Designing an antibody against a nuclear transport factor 2 family protein

Target, a nuclear transport factor 2 family protein from Alphaproteobacteria: MSGAPAFADWLEIANLKARYCRFLDTKDWDGFAGLFTEGFILDATASGGPRIEGRDAAIASVRTSIEAAKTAHQIHSPEIEVDEDEARAIWAMQDRLLWPGGRTLTGFGHYHERYVREDGVWKIAESRLTRLNLEMTQPSG

Starting antibody Fv: VH: QITLKESGPTLVKPTQTLTLTCTFSGFSQYSLIVINSWIRQPPGKALEWLASIFLVDEKYYNPSLKSRLTVTKDTSKNQVVLTMTNMDPVDTATYYCARFEITGGGYWGQGTLVTVSS VL: DIQMTQSPSSLSTSVGDRVTITCRASQDIVIYLAWYQQKPGKAPKLLIYDADNLQSGVASRFSGSGSGTDFTFTISSLQPEDVATYFCQQDDWLPWTFGQGTKLEIK

Computed backbone of the complex, before any changes:
Amino acid sequence: MSGAPAFADWLEIANLKARYCRFLDTKDWDGFAGLFTEGFILDATASGGPRIEGRDAAIASVRTSIEAAKTAHQIHSPEIEVDEDEARAIWAMQDRLLWPGGRTLTGFGHYHERYVREDGVWKIAESRLTRLNLEMTQPSG
Amino acid sequence: QITLKESGPTLVKPTQTLTLTCTFSGFSQYSLIVINSWIRQPPGKALEWLASIFLVDEKYYNPSLKSRLTVTKDTSKNQVVLTMTNMDPVDTATYYCARFEITGGGYWGQGTLVTVSS
Amino acid sequence: DIQMTQSPSSLSTSVGDRVTITCRASQDIVIYLAWYQQKPGKAPKLLIYDADNLQSGVASRFSGSGSGTDFTFTISSLQPEDVATYFCQQDDWLPWTFGQGTKLEIK
């Protein structure tokens, strides 16, 4: 419906991405998996990784990378566009990851995402993280 | 298991430019936080780190060789490329590519001997 | 640059003996020290990472310990197949640097 407000959908997508951050940082992998379509595409090419097709493969790679880390992912300033049962967003983001032994990673960038509504529920269909600034720090010494 | 293979010339003449390609394959589970590196070993000598790449364009070079080295990564081809200019007989070494993961572990190619002589 | 000093430079001992190799970093590298085995004509094989973590598929007779500047690599009972050169490597700070190696032989 052209010109109809998409505000309810906007709010649902904002909450969806908020849950993404919370489930990821609390390592709630079952809740995290529920946010994505089965065919979810993780495009890690901006981070030197591959394009990973499939929700289960993508989550396995995320878990391998950060399950042992204490993490905080924070998002803000979304630019969300909704068109019926499809949506896209760009999120400003920062993250901080601390591994055992004291290595850290702090990054700033943007999530570039595509969403689809399946059976009345918005889900993440594709995600790509681009980095503006990335700092790896050493343990104190 | 991820495997790495170095490819390129095994004999170069002094002053020529060496280009080596590292190709990785065999993905079963992919870590997203990875450092790709080039390391060389002159015959009978210690290993020497040359260059590393984190992300597509975050590059680090051994300061003693920095003016001669370029590393690039092509994620669509699963390749990391090292270019080293102005080769000299002292650069004769076995050249290794390696992949290190932040969560531990590291994988090395079998290495390629590059001989620099007239 | 962080200098890695290995000791001894060579070692000759008997099958079944305990082998100890040390590595000293010129500055604090916390736990970011790896140990490698290299046989002639072969690539280095990672044995120990982060000072004391055994790489998957590596025999349990190999171990590492230490933190800060002083690190120790141990083979609890030397086997004939352990004849090799052993290197330490720090990966705490760039440039990554390697020890000169310890050549291990059997009497």

HC and LC mark the antibody's heavy and light chains, each numbered sequentially. At the start, HC Tyr30 and Leu32 hydrogen-bond to a target helix at Ser61 and Ser65. HC Ile33 and Ile102 lie against target Trp99 on a strand, while LC Asp91 forms a salt bridge with target Arg103. All structures and outcomes here come from computed predictions, not measurements.

1. What does HC L32F do in CDR-H1? Result: Predicted affinity holds steady. Phenylalanine keeps the backbone hydrogen bond to target Ser65 but loses leucine's packing against Ser61 and Val62. The ring seems tolerated without adding anything, so leucine stays.

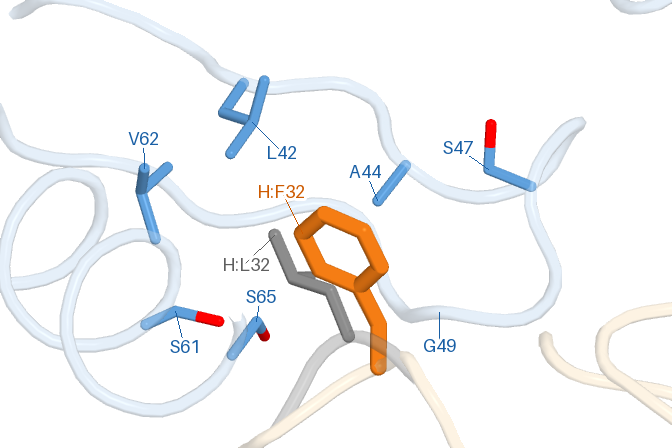
HC L32F, with the old side chain gray, the new one orange, and target residues, including Ser61, Val62 and Ser65, blue. Throughout, dashed lines are the polar contacts of just the one model drawn; only those that persist from model to model count as bonds in the text.

2. What if HC V56G removes a CDR-H2 side chain? Result: There is little change in predicted affinity, and valine remains. Valine only grazes the target loop around Ala46, as does glycine, so there is probably little to lose.

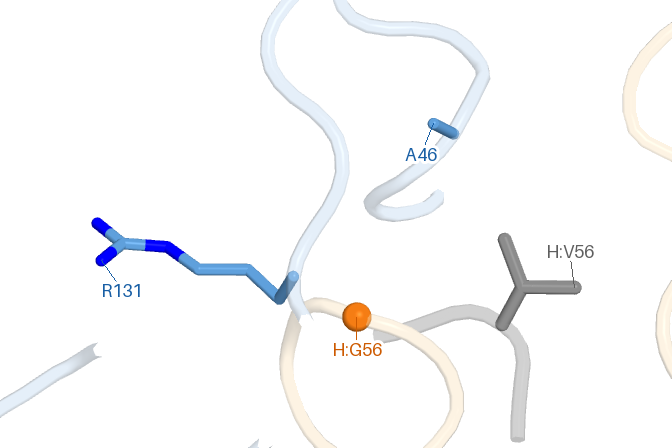
HC V56G near target Ala46 and Arg131, with the old binder laid onto the new pose.

3. How does the CDR-H2 charge reversal HC E58K fare? Result: Predicted affinity rises, and the edit is kept. Both side chains merely brush target Leu134. Nearby, HC Val56 gains packing against target Gly48, while HC Leu55 loses it against target Arg131. Longer-range electrostatics may contribute, but the contacts offer no clear explanation.

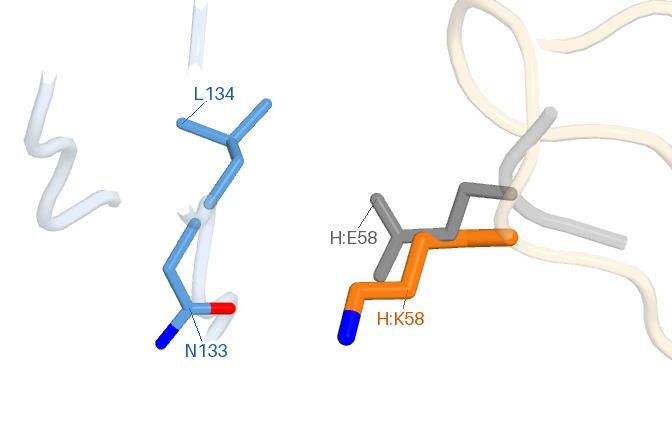
HC E58K beside target Asn133 and Leu134.

4. What follows from HC I102Q in CDR-H3? Result: Predicted affinity stays level with the best design so far. Isoleucine rests against target Trp99, Arg103 and Met136, whereas polar glutamine retains only Trp99. That may be the contact that matters here. Isoleucine stays.

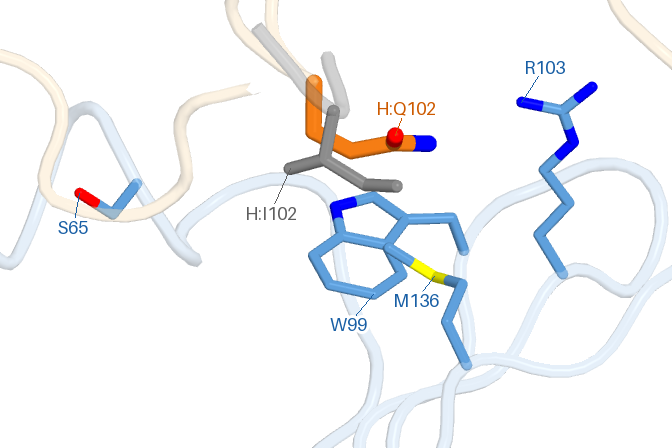
HC I102Q with target Trp99, Arg103 and Met136.

5. How does HC L32M compare? Result: Predicted affinity is about the same, so leucine is retained. Flexible methionine preserves the helix contacts and also reaches target Leu42 and Pro50. However, HC Tyr30 loses its own packing against that proline, perhaps offsetting the gain.

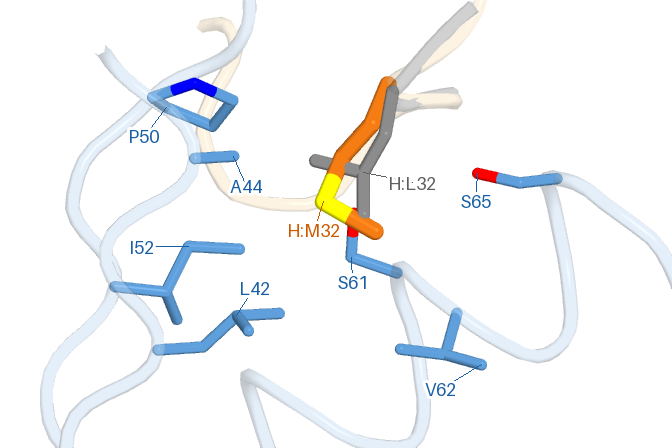
HC L32M among target Leu42, Pro50, Ser61 and Val62.

6. Does adding a hydroxyl through HC F27Y matter? Result: The edit leaves predicted affinity essentially unchanged and is dropped. This CDR-H1 phenylalanine has no lasting target contact. Tyrosine meets target Pro50, apparently too peripheral an addition to count.

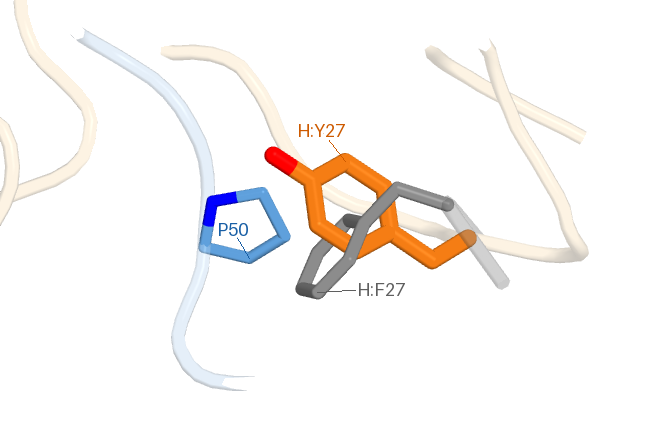
HC F27Y beside target Pro50.

7. What does HC S31H do in CDR-H1? Result: Predicted affinity rises, making this the best design so far. Serine only skims the target helix, but histidine packs against Thr64 and Ser65 and hydrogen-bonds to the Thr64 backbone. HC Tyr30 also gains a hydrogen bond to the backbone of target Gly48, and HC Leu32 settles against target Ser65. The larger side chain seems to seat the whole loop more snugly.

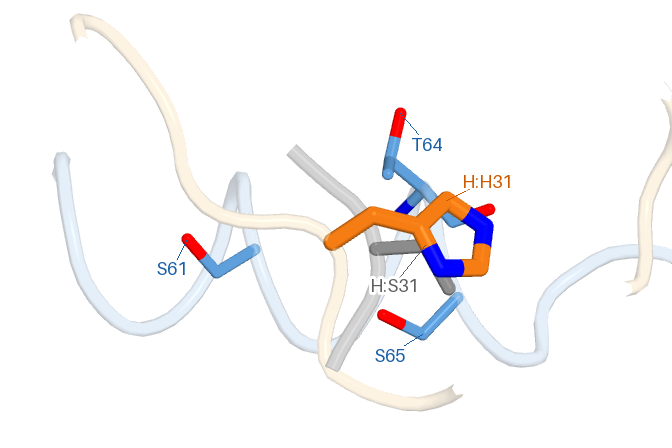
HC S31H with target Ser61, Thr64 and Ser65.

8. What happens when HC L32N, HC L55V and LC W96V come together? Result: Predicted affinity falls sharply, and none is kept. The pose shifts, and asparagine gives up leucine's packing against target Leu42 and the helix, along with the backbone bond to Ser65. HC Val55 still meets target Leu134 and adds Ser47, while LC position 96 has no stable contact either way. A polar amide in a partly hydrophobic spot is a plausible cause, though not an isolated one.

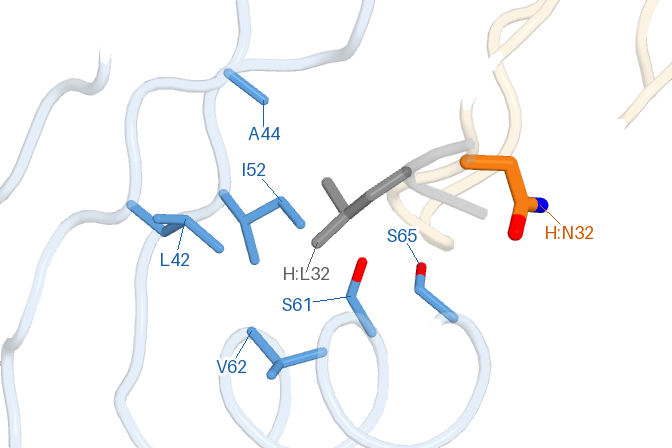
HC L32N near target Leu42, Ser61, Val62 and Ser65.

9. What about HC L32A with LC Y32Q and LC D92L? Result: Predicted affinity falls, and the design is set aside. In a shifted pose, alanine loses the helix contacts. LC Gln32 still touches target Gly101 but lacks tyrosine's hydrogen bond there and its packing against Arg103. LC position 92 remains marginal. The combined losses seem to outweigh a new salt bridge between HC Lys58 and target Glu135.

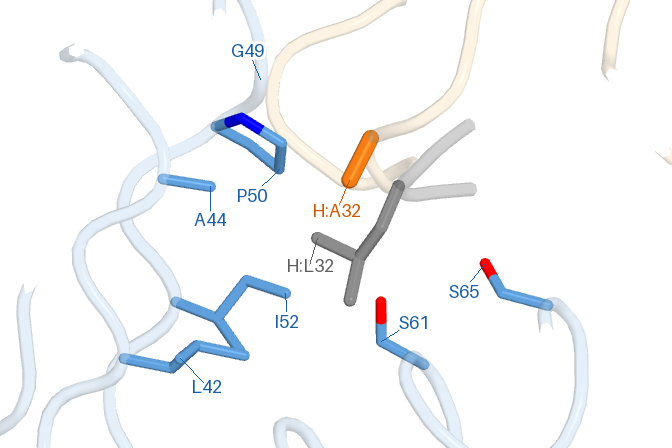
HC L32A near target Leu42, Ala44, Gly49 and Ser65.

10. How do HC L32I, HC L55F and LC Y32W fare together? Result: There is a steep fall in predicted affinity, and all are discarded. The original residues contact the target's helix, Leu134 and Gly101 region, respectively. Altered branching and larger rings might crowd these spots, but the new complex cannot be placed reliably, so contacts cannot settle the cause.

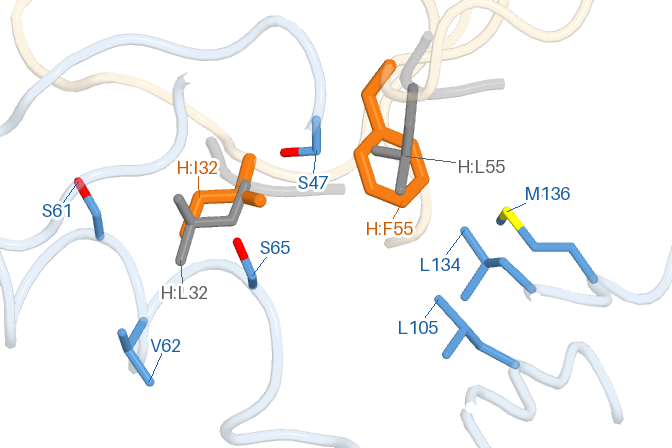
HC L32I and L55F with target Ser61, Val62, Ser65 and Leu134.

11. What is the effect of HC H31P? Result: Predicted affinity falls, so histidine stays. Proline still lies against target Thr64 but cannot donate the hydrogen bond, and both it and HC Leu32 lose packing against target Ser65. Its rigid ring probably spoils the loop's fit along the helix.

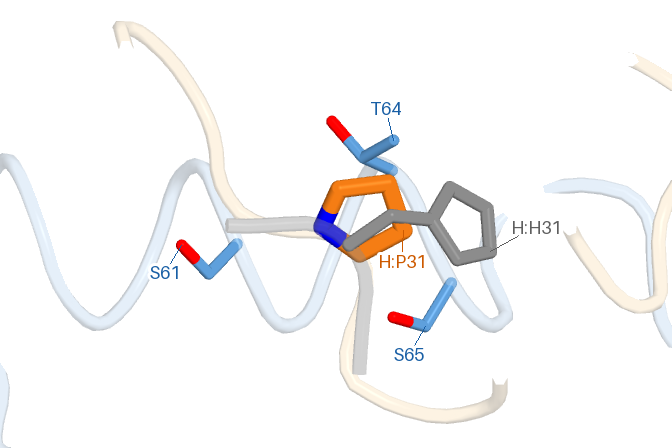
HC H31P with target Ser61, Thr64 and Ser65.

12. What does HC I33E do in CDR-H1? Result: Predicted affinity falls far below that of the best design so far, and the edit is rejected. Isoleucine packs against target Trp99, whereas glutamate scarcely reaches Leu105 and Leu134. The pose shifts, and HC Tyr30 loses its bond to target Gly48. This hydrophobic patch likely offers a carboxylate nothing to replace the water around it.

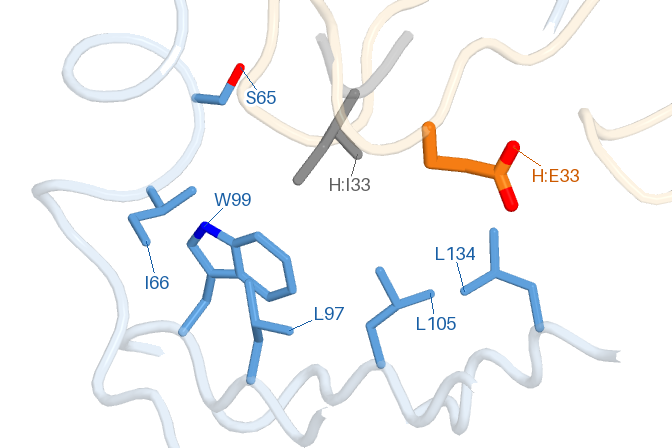
HC I33E near target Trp99, Leu105 and Leu134.

13. Does removing a CDR-L3 charge with LC D92N matter? Result: Predicted affinity hardly moves, and aspartate remains. Both residues make only glancing contact with target Arg103, Gln138 and Pro139. HC His31 loses its hydrogen bond to target Thr64, suggesting that this bond is dispensable.

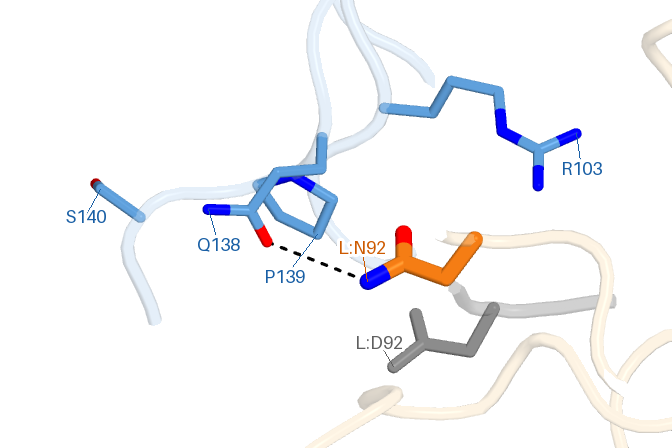
LC D92N beside target Arg103, Gln138 and Pro139.

14. What if HC Q29N shortens a CDR-H1 side chain? Result: The edit brings a rise in predicted affinity and is carried forward. Packing against target Ala60 persists, while glutamine's hydrogen bond to that residue's backbone gives way to bonds with the Ser61 backbone and Thr64. The shorter amide appears better placed along the helix.

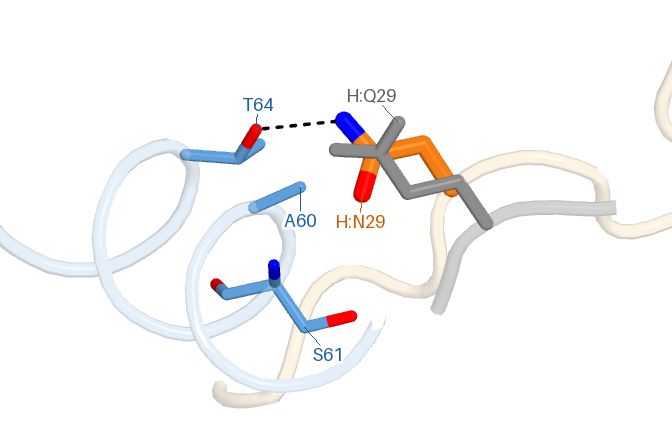
HC Q29N with target Ala60, Ser61 and Thr64.

15. What comes of HC I33Y with the CDR-H3 edits HC T103G and HC G104L? Result: Predicted affinity rises, and all are kept. Tyrosine retains contact with target Trp99 and extends to Ser65, Leu97 and Leu105. Glycine largely gives up threonine's packing against target Trp99, and leucine just grazes Thr64. Elsewhere, LC Ile31 gains contact with target Pro100, and HC Asn29 loses its bond to target Thr64. The aromatic ring may fill the hydrophobic patch better, but no single edit can be credited.

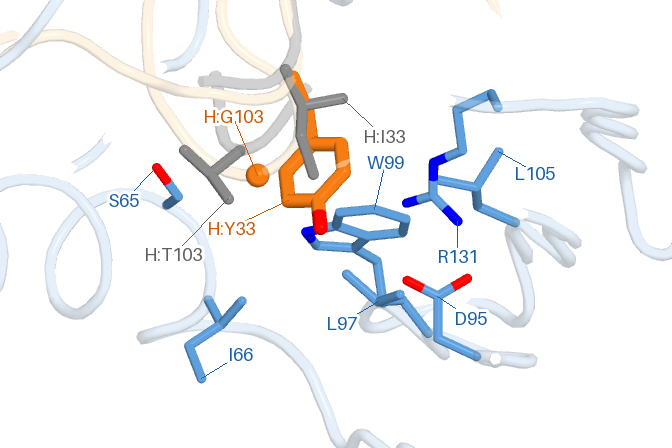
HC I33Y and T103G with target Ser65, Leu97, Trp99 and Leu105.

The best design overall carries HC Q29N, S31H, I33Y, E58K, T103G and G104L. Its interface is confidently modelled, and its predicted affinity is far above the starting design's.

Final sequence: VH: QITLKESGPTLVKPTQTLTLTCTFSGFSNYHLYVINSWIRQPPGKALEWLASIFLVDKKYYNPSLKSRLTVTKDTSKNQVVLTMTNMDPVDTATYYCARFEIGLGGYWGQGTLVTVSS VL: DIQMTQSPSSLSTSVGDRVTITCRASQDIVIYLAWYQQKPGKAPKLLIYDADNLQSGVASRFSGSGSGTDFTFTISSLQPEDVATYFCQQDDWLPWTFGQGTKLEIK

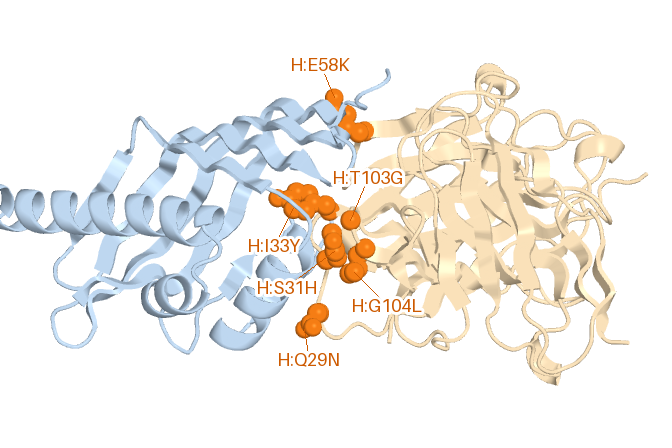
The final complex, with the target pale blue, the binder pale orange and changed side chains as orange spheres.

What does this target want from a binder? The predictions favor a CDR-H1 fitted closely to the target helix: a short amide at HC 29, histidine at HC 31 and a hydrophobic residue such as leucine at HC 32, with backbone hydrogen bonds from HC 30 and 32. The patch around target Trp99 suits a nonpolar or aromatic residue at HC 33, though tyrosine is tested only alongside HC Gly103 and Leu104. Lysine is preferred to glutamate at HC 58, for unclear reasons.

HC Phe54 and Ile102 cover target Met136, while LC Tyr32 and Asp91 supply hydrogen bonds and a salt bridge around target Arg103. The predictions argue against proline at HC 31 and a negative charge at HC 33. They also disfavor the combinations that put asparagine, alanine or isoleucine at HC 32, although the accompanying edits may share the blame.